Antibody substitutions against a tRNA-ribosyltransferase family protein

A lone tryptophan stood out among the leucines, threonines and histidines of a largely helical site on the target, a tRNA-ribosyltransferase family protein from uncultured Fibrobacter sp. The binder was an antibody Fv, and the target sequence may represent a single domain.

Target sequence: MKTPPPPTLQCRGVGTPWNLPELIKRGVDMFDCILPAKNAQDGLVYTSRGVLRYKNAKFADDNRPLDPECDCHCCRNYTRAYVRHLFKTKEPLGWTLSTLHNLHFYLHLMQQARDHIEAGDFEDWSDKIIPQLQQEAE

Starting antibody: VH: EVQLVESGGGLVQPGGSLRLSCAASGFTFRSYFMTWVRQAPGKGLEWVSVIFFSGSANYADSVKGRFTISRHNSKNTLFLQMNSLRAEDTAVYYCARMTGELSMDVWGQGTTVTVSS VL: DIQMTQSPSSLSASVGDRVTITCRASQSVIPFLNWYQQKPGKAPKLLIFAGMLLHTGAPSRFSGSGSGTDFTLTISSLQPEDFATYYCQQSDISLGATFGQGTKLEIK

Predicted structure:
């Protein structure tokens, strides 16, 4: 092993967020936007606290952003309740916002993985973040 | 204020080489993808290359193998090394930053490359 | 290799007109299509991002719509300063970025 080369910030194929840190460590260097876009259109977004199924009725009055720790256009300007409403009424904006959130989240996570590889604390960071990504967000 | 300033354009003979620079200021340069886009006289915009956070890159087929994009994150500078230049490479070359939503929200003023005998 | 074809290539219109420019892709655009405005001698400016979102500072008379392979930029009431060339653009990190050939909008 195994000083890995510096990762390239591309991810290809079927990569859920909790698989991305290890793929980045192994030098995966191509990004395919299909998976984050398809999942967003199906009502699933990724957050720093796990998977958020934003169409669920429990979010009907939730005034938080999709991810309070995210600074994408959606999280800066819109709430979970509003995105859920747009989805239920079939407004194209709902799918646009959830898709841009998932893309932003993937790119940010890839940058975090690179930063932690450069800092030398990747394994500690990865061990902490993976369970957080896999849970259901509340 | 976010700014991008290109330099290094000029007149060069076919087969020659030229290196373009783009100086960035007003933002965290290492946190953005960066691109080169060119425009031949009287023509539309043509994407040339993108460089990712890590320094890996993609290229348009028309320049692949001849052009190399690179970046110095500590100096906030983007480069385009252009080798084996052809007349059809004559254009204004713009650098642009690419957002996390994959749009080019800030552009430089452009630098002109002319490939002619 | 995605190809982006704009229609029309040029058009003339009067101040106050509603103007529609279309962009057609040879394959579905994933994730987003963007629109840029370029005036003669100037760098392009981002106008619409993510297909339908107005870039900060762009006039509200501009709107974007469409999905898949067919996208539209609309100017609801043309102003004298809207005389420019408009480009659609798709970014796919795996395939690179592709611009349409441009639509030149002239004042009648």
């Amino acid at each position: 092993m195994k000083t890995p080369p510096p990762p390239t910030l591309q991810c290809r194929g079927v990569g859920t967020p909790w698989n991305l840190p290890e793929l980045i460590k192994r030098g995966v260097d191509m990004f395919d936007c299909i998976l984050p876009a398809k999942n967003a259109q199906d009502g699933l977004v990724y957050t720093s606290r796990g998977v958020l199924r934003y169409k669920n009725a429990k979010f009907a009055d939730d005034n938080r952003p999709l991810d309070p720790e995210c600074d994408c256009h959606c999280c800066r300007n819109y709430t979970r309740a509003y995105v859920r409403h747009l989805f239920k009424t079939k407004e194209p904006l709902g799918w646009t916002l959830s898709t841009l959130h998932n893309l932003h989240f993937y790119l940010h996570l890839m940058q975090q993985a690179r930063d932690h590889i450069e800092a030398g604390d990747f394994e500690d960071w990865s061990d902490k973040i993976i369970p957080q990504l896999q849970q259901e967000a509340e | 204020e976010v700014q991008l300033v290109e330099s290094g354009g000029g007149l060069v003979q076919p087969g020659g080489s030229l290196r373009l620079s783009c100086a960035a200021s007003g933002f965290t340069f290492r946190s953005y993808f960066m691109t080169w886009v060119r425009q031949a006289p009287g023509k539309g915009l043509e994407w040339v290359s993108v460089i990712f956070f890590s320094g890996s890159a993609n290229y348009a087929d028309s320049v692949k193998g001849r052009f190399t994009i690179s970046r110095h994150n500590s100096k906030n500078t983007l480069f385009l090394q252009m080798n084996s230049l052809r007349a059809e490479d004559t254009a204004v070359y713009y650098c642009a930053r690419m957002t996390g939503e994959l749009s080019m929200d800030v552009w430089g003023q452009g630098t002109t490359v002319t490939v002619s005998s | 290799d995605i190809q982006m074809t704009q229609s029309p290539s040029s058009l003339s219109a009067s101040v106050g007109d509603r103007v529609t420019i279309t962009c057609r892709a040879s394959q579905s655009v994933i994730p987003f299509l963007n629109w840029y405005q370029q005036k003669p001698g100037k760098a392009p400016k981002l106008l619409i991002f993510a297909g339908m979102l107005l870039h900060t500072g762009a006039p509200s008379r501009f709107s974007g719509s469409g999905s898949g392979t067919d996208f539209t930029l609309t100017i609801s009431s043309l102003q004298p300063e809207d005389f420019a060339t408009y480009y659609c653009q798709q970014s796919d990190i795996s395939l690179g970025a592709t611009f349409g050939q441009g639509t030149k909008l002239e004042i009648k």

Every structure and every effect on binding came from a computational prediction, and none was measured. Antibody residues carry the prefix H: for the heavy chain or L: for the light chain, while target residues have no prefix. Numbering runs sequentially along each chain and follows no antibody scheme. Each mutant was built on the best design so far, called the baseline, and compared with it.

1. After L:P31I, the antibody showed a predicted gain in affinity over the starting design. In CDR-L1, L:Pro31 had rested against Cys33, whereas the isoleucine lay against Trp95, Thr96, Thr99 and Leu100. A branched hydrocarbon probably suited this helical surface, where even the threonines offered methyl groups. Elsewhere, L:Ile30 reached Ala37, L:Phe32 left Leu100, and H:Glu101 met His73 and hydrogen-bonded to its backbone, so the benefit may not have been purely local. This mutant became the baseline.

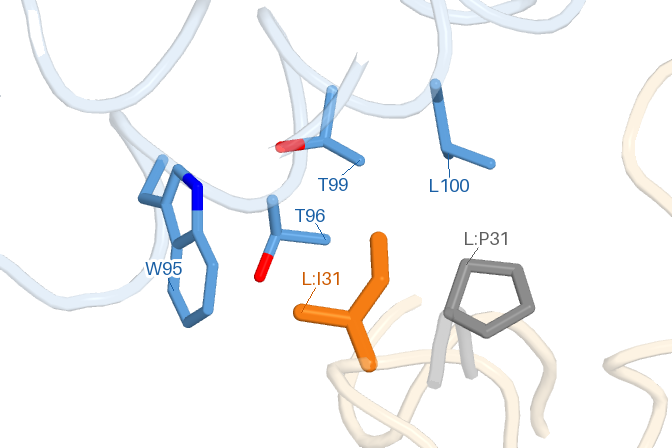
L:P31I beside Trp95, Thr96, Thr99 and Leu100, with the earlier antibody overlaid on the new pose, the old side chain gray, the new one orange and target residues blue. Only one of the repeated predictions is pictured each time, with dashes for its possible hydrogen bonds; a bond that most other predictions lack is treated as absent in the text.

2. Our model estimated that H:F53L diminished binding. The ring of H:Phe53 in CDR-H2 had spanned Met110 and Gln111, but leucine kept only Gln111. Aromatic rings often pair well with methionine, and the smaller side chain apparently lacked the reach to do the same job. Phenylalanine stayed.

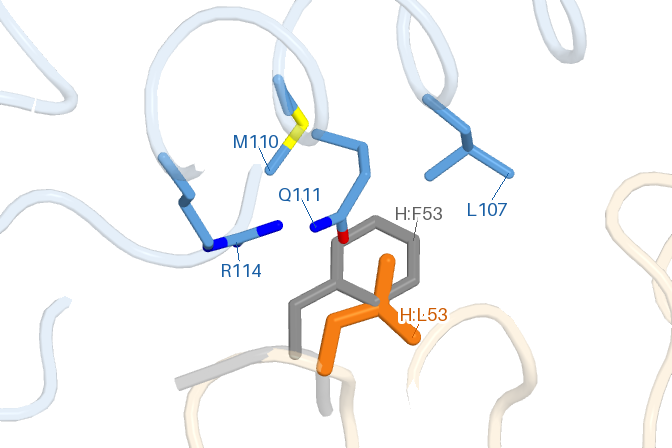
H:F53L with Leu107, Met110, Gln111 and Arg114.

3. Incorporating H:E101V was predicted to reduce affinity sharply. In CDR-H3, H:Glu101 had touched His73 and Leu100 while hydrogen-bonding to the His73 backbone. Valine is shorter, and its side chain cannot form such a bond. That was a plausible cause, but the mutant could not be placed reliably on the target, so its contacts remained unknown. The substitution was dropped.

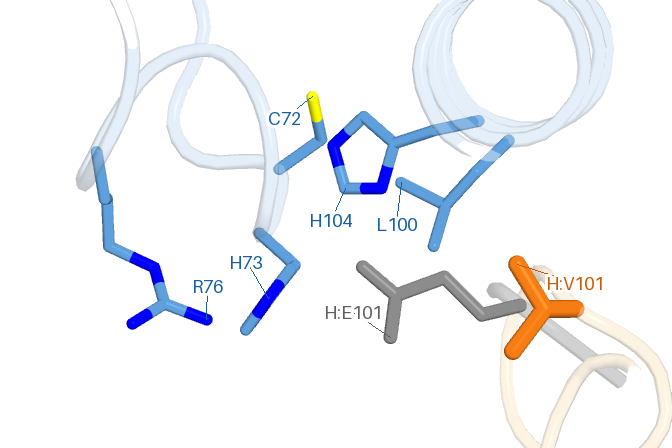
H:E101V with Cys72, His73, Arg76, Leu100 and His104.

4. Judged against the baseline, L:M52H conferred weaker computed binding. L:Met52 in CDR-L2 had covered Pro92, Leu93 and Thr96. Histidine kept the latter two and added a hydrogen bond to Thr96, but it gave up Pro92, and neighboring L:Leu53 lost His73 and Leu97. The new polar bond seemingly could not repay the lost packing, and methionine was retained.

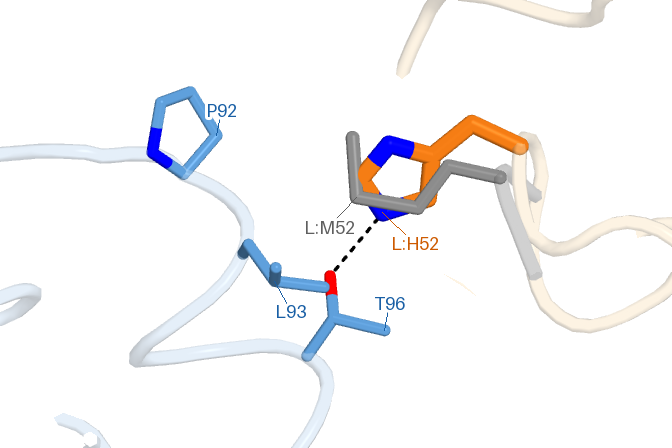
L:M52H with Pro92, Leu93 and Thr96.

5. Once H:S54F was introduced, the antibody was predicted to bind more tightly. H:Ser54 in CDR-H2 had offered a hydrogen bond to Asp29. Phenylalanine bonded to that residue through the backbone while settling against Ile24, Asp29 and Arg114. Nearby, H:Phe53 gained Leu107, and H:Ser56 gained packing and a backbone hydrogen bond with Asp29. The ring probably filled space that serine had left empty, without depriving the aspartate of polar partners. This mutant became the baseline.

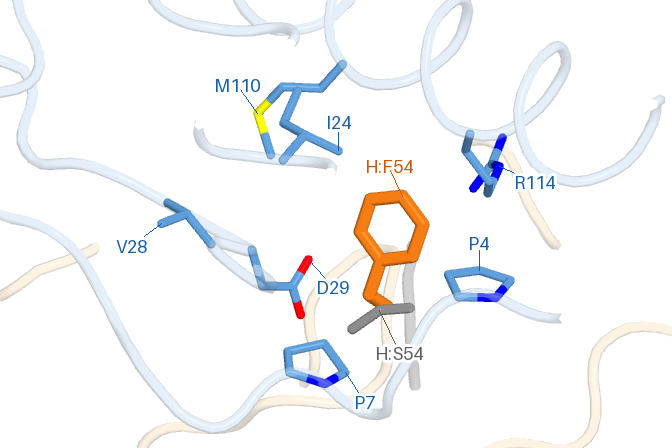
H:S54F amid target residues including Ile24, Val28, Asp29, Met110 and Arg114.

6. After L:S94R, predicted affinity was roughly on a par with the baseline. L:Ser94 in CDR-L3 had only grazed Met30 and Asp32. Arginine leaned on Asp32 but also brought its positive charge near Arg12, so added contact and repulsion may have cancelled. The baseline was unchanged.

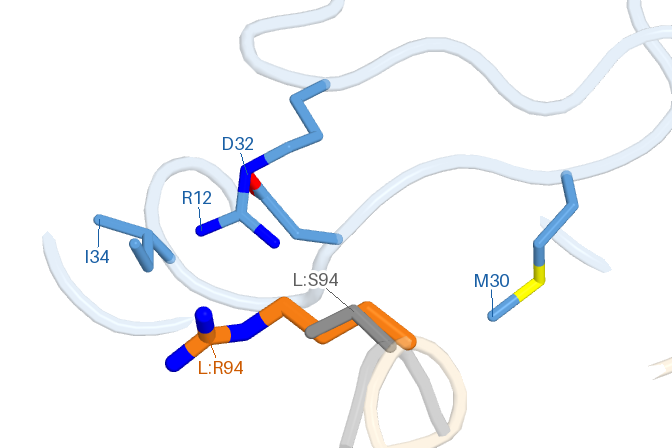
L:S94R with Arg12, Met30, Asp32 and Ile34.

7. Our model estimated that L:I31M left binding essentially unchanged. Methionine preserved the isoleucine's contacts with Trp95, Thr96 and Thr99, though not with Leu100. This patch appeared to accept either a branched or a flexible hydrophobic side chain. Isoleucine remained in place.

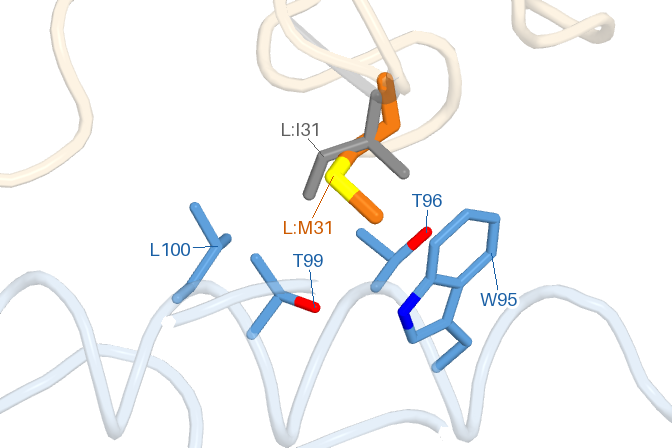
L:I31M with Trp95, Thr96, Thr99 and Leu100.

8. Incorporating H:G100L together with L:S94R was predicted to boost affinity. H:Gly100 in CDR-H3 had scarcely reached Leu103 and Leu107, whereas leucine nestled among His104, Leu107, His108 and Gln111. L:Arg94 merely brushed Met30 and Ile34, much as serine had brushed Met30 and Asp32. Around them, H:Phe54 gained Met110 and Ile117, and H:Glu101 gained His104, while H:Phe53 lost Leu107, L:Phe32 lost Thr99 and L:Ala50 lost Leu100. Because L:S94R alone had been neutral on the same baseline, leucine covering the helix face was the likelier source of the gain, although it was never tried alone. Both substitutions were carried forward.

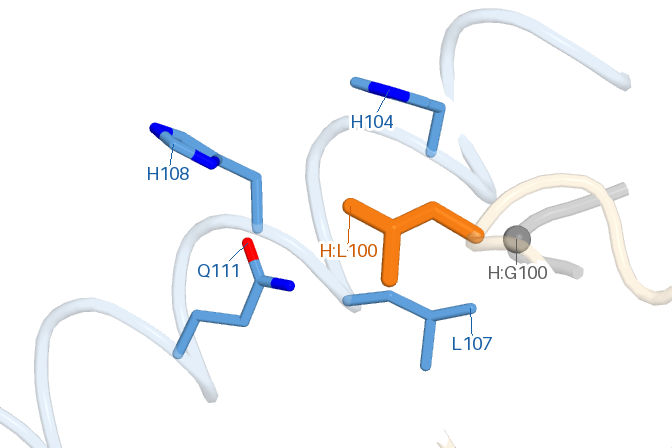
H:G100L with His104, Leu107, His108 and Gln111.

9. Judged against the baseline, L:A50T conferred no clear change in modelled binding. L:Ala50 in CDR-L2 had sat at the edge of contact with Thr96 and Leu100, and threonine closed that gap. L:Phe49 also gained Leu100 and L:Met52 gained Pro92, but L:Ile31 lost Leu100. Packing seemed to have been redistributed more than strengthened, and alanine was kept.

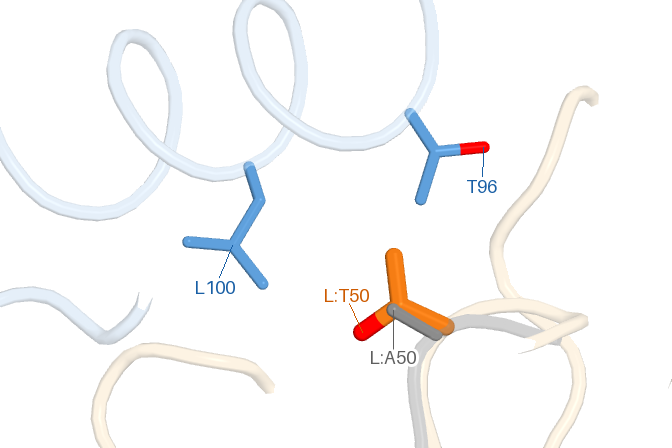
L:A50T with Thr96 and Leu100.

10. Once H:L102Y was introduced, the antibody was expected to bind about as before. At this CDR-H3 position, leucine and tyrosine both lay against Leu103 and Leu107, and farther away L:Met52 picked up Pro92. The larger ring apparently fitted but found no new partner for its hydroxyl. Leucine stayed.

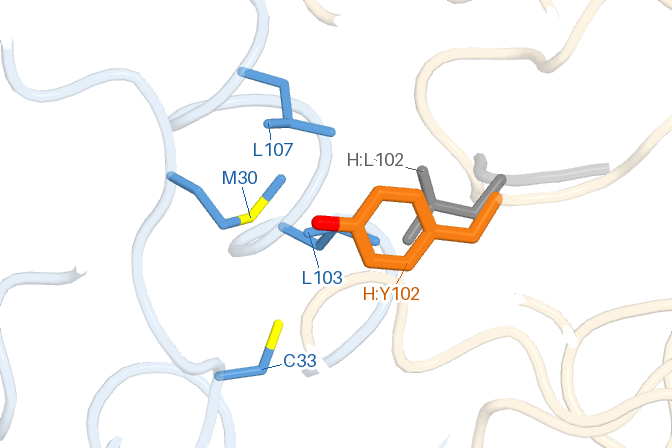
H:L102Y with Met30, Cys33, Leu103 and Leu107.

11. After H:E101L and L:F49Y together, the antibody showed a large predicted loss in affinity relative to the baseline. H:Leu101 still touched Leu100, but the glutamate's contacts with His73 and His104 disappeared, along with its hydrogen bond to the His73 backbone. In the framework, L:Tyr49 only skimmed His73, where phenylalanine had made full contact. H:Phe54 also lost Met110 and Ile117, and H:Leu102 lost Leu107, although H:Phe53 added a backbone hydrogen bond to Asp29. The two substitutions could not be separated, but the earlier H:E101V result made removal of the glutamate a likely contributor. Neither was kept.

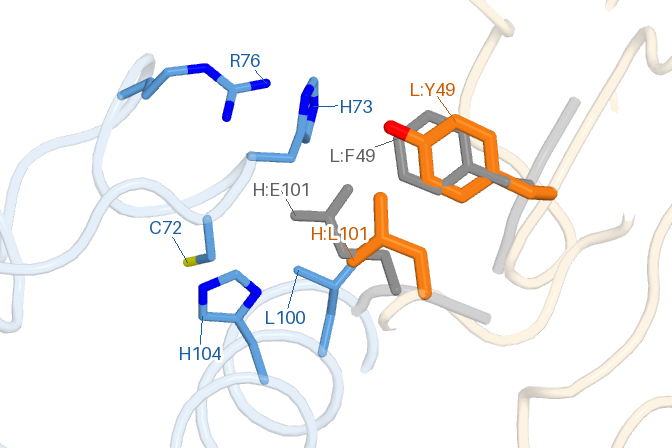
H:E101L and L:F49Y with Cys72, His73, Arg76, Leu100 and His104.

12. Our model estimated that H:R30K made little difference to binding. In CDR-H1, lysine maintained the salt bridges that arginine had formed with Asp115 and Glu118. It added packing and a backbone hydrogen bond with Arg114, at the price of bringing like charges together, and L:Phe32 regained Thr99. Either positive side chain seemed adequate for the acidic pair, and arginine was retained.

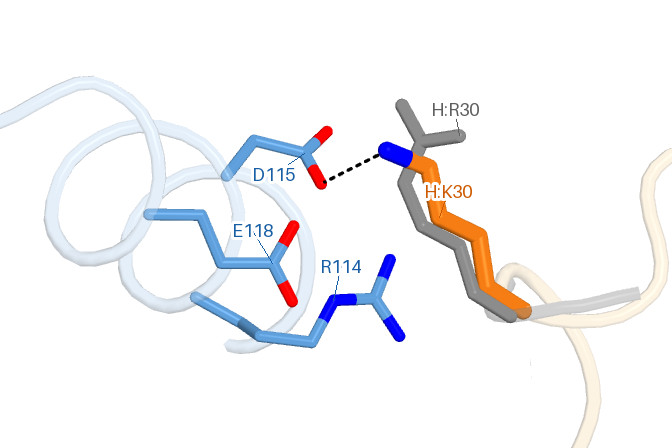
H:R30K with Arg114, Asp115 and Glu118.

13. Incorporating H:F54V and L:I31E was predicted to reduce affinity. H:Phe54 had contacted Ile24, Asp29, Met110, Ala113, Arg114 and Ile117, but valine kept only Arg114 and lost the backbone bond to Asp29. L:Glu31 touched Thr99 and hydrogen-bonded to it, while giving up the isoleucine's hold on Trp95, Thr96 and Leu100. H:Arg30 lost its salt bridge to Glu118, and L:Ile30 left Cys33 and Trp95, although H:Phe53, L:Phe49 and L:Met52 gained packing. Both substitutions removed hydrophobic contact, so either or both could have been responsible. The pair was discarded.

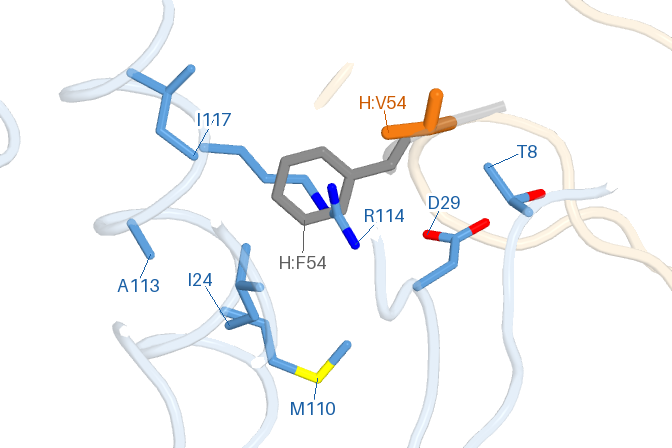
H:F54V with Thr8, Ile24, Asp29, Met110, Ala113, Arg114 and Ile117.

14. Judged against the baseline, H:F53Y conferred no appreciable change in computed binding. Tyrosine kept the ring against Met110 and Gln111 and formed a hydrogen bond to Gln111. However, the backbone bond to Arg114 was lost, and H:Phe54 slipped away from Met110. Taken with H:F53L, this suggested that the ring mattered more than an added hydroxyl. Phenylalanine remained.

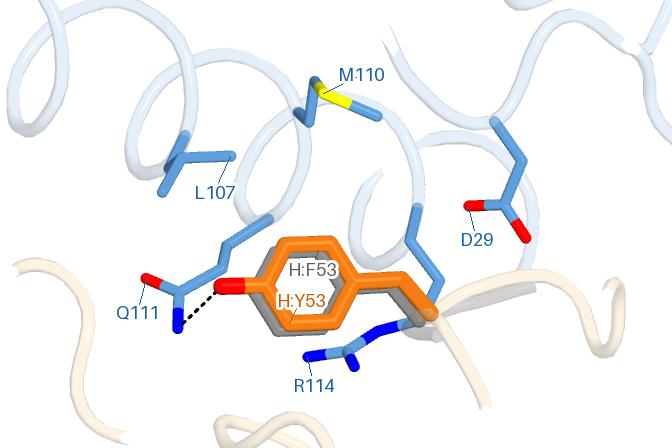
H:F53Y with Asp29, Leu107, Met110, Gln111 and Arg114.

The best design overall was mutant 8, which carried L:P31I, H:S54F, H:G100L and L:S94R. Its predicted binding was far better than that of the starting antibody, and its interface was modelled with confidence.

Final antibody: VH: EVQLVESGGGLVQPGGSLRLSCAASGFTFRSYFMTWVRQAPGKGLEWVSVIFFFGSANYADSVKGRFTISRHNSKNTLFLQMNSLRAEDTAVYYCARMTLELSMDVWGQGTTVTVSS VL: DIQMTQSPSSLSASVGDRVTITCRASQSVIIFLNWYQQKPGKAPKLLIFAGMLLHTGAPSRFSGSGSGTDFTLTISSLQPEDFATYYCQQSDIRLGATFGQGTKLEIK

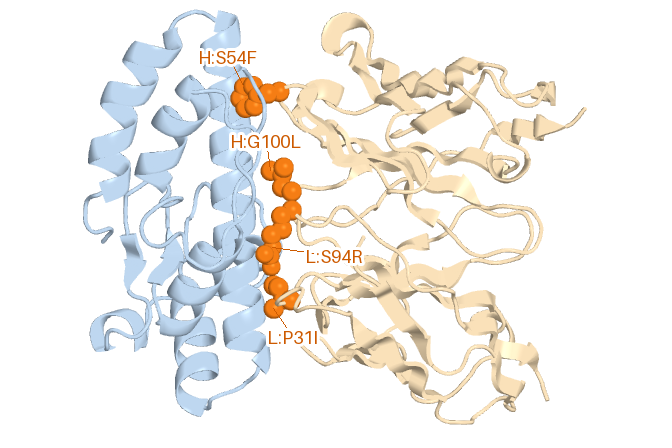
The whole final complex, with the target pale blue, the antibody pale orange and the side chains that differ from the start as orange spheres.

The predictions favored substantial hydrophobic side chains where the starting loops had small residues. These were isoleucine or methionine at L:31 against Trp95 and its neighboring threonines, phenylalanine at H:54 between Ile24 and the helix bearing Arg114, and probably leucine at H:100 along the face from His104 to Gln111. They also favored an aromatic ring at H:53 beside Met110, and methionine over histidine at L:52. Either leucine or tyrosine served at H:102, and the substitutions at L:50 and L:94 made little difference on their own.

Among polar contacts, the predictions favored keeping glutamate at H:101, bonded to the His73 backbone, and accepted either arginine or lysine at H:30 opposite Asp115 and Glu118. They argued most strongly against an aliphatic replacement for H:Glu101. They also discouraged shrinking the CDR-H2 rings or trading hydrophobic coverage for an isolated hydrogen bond.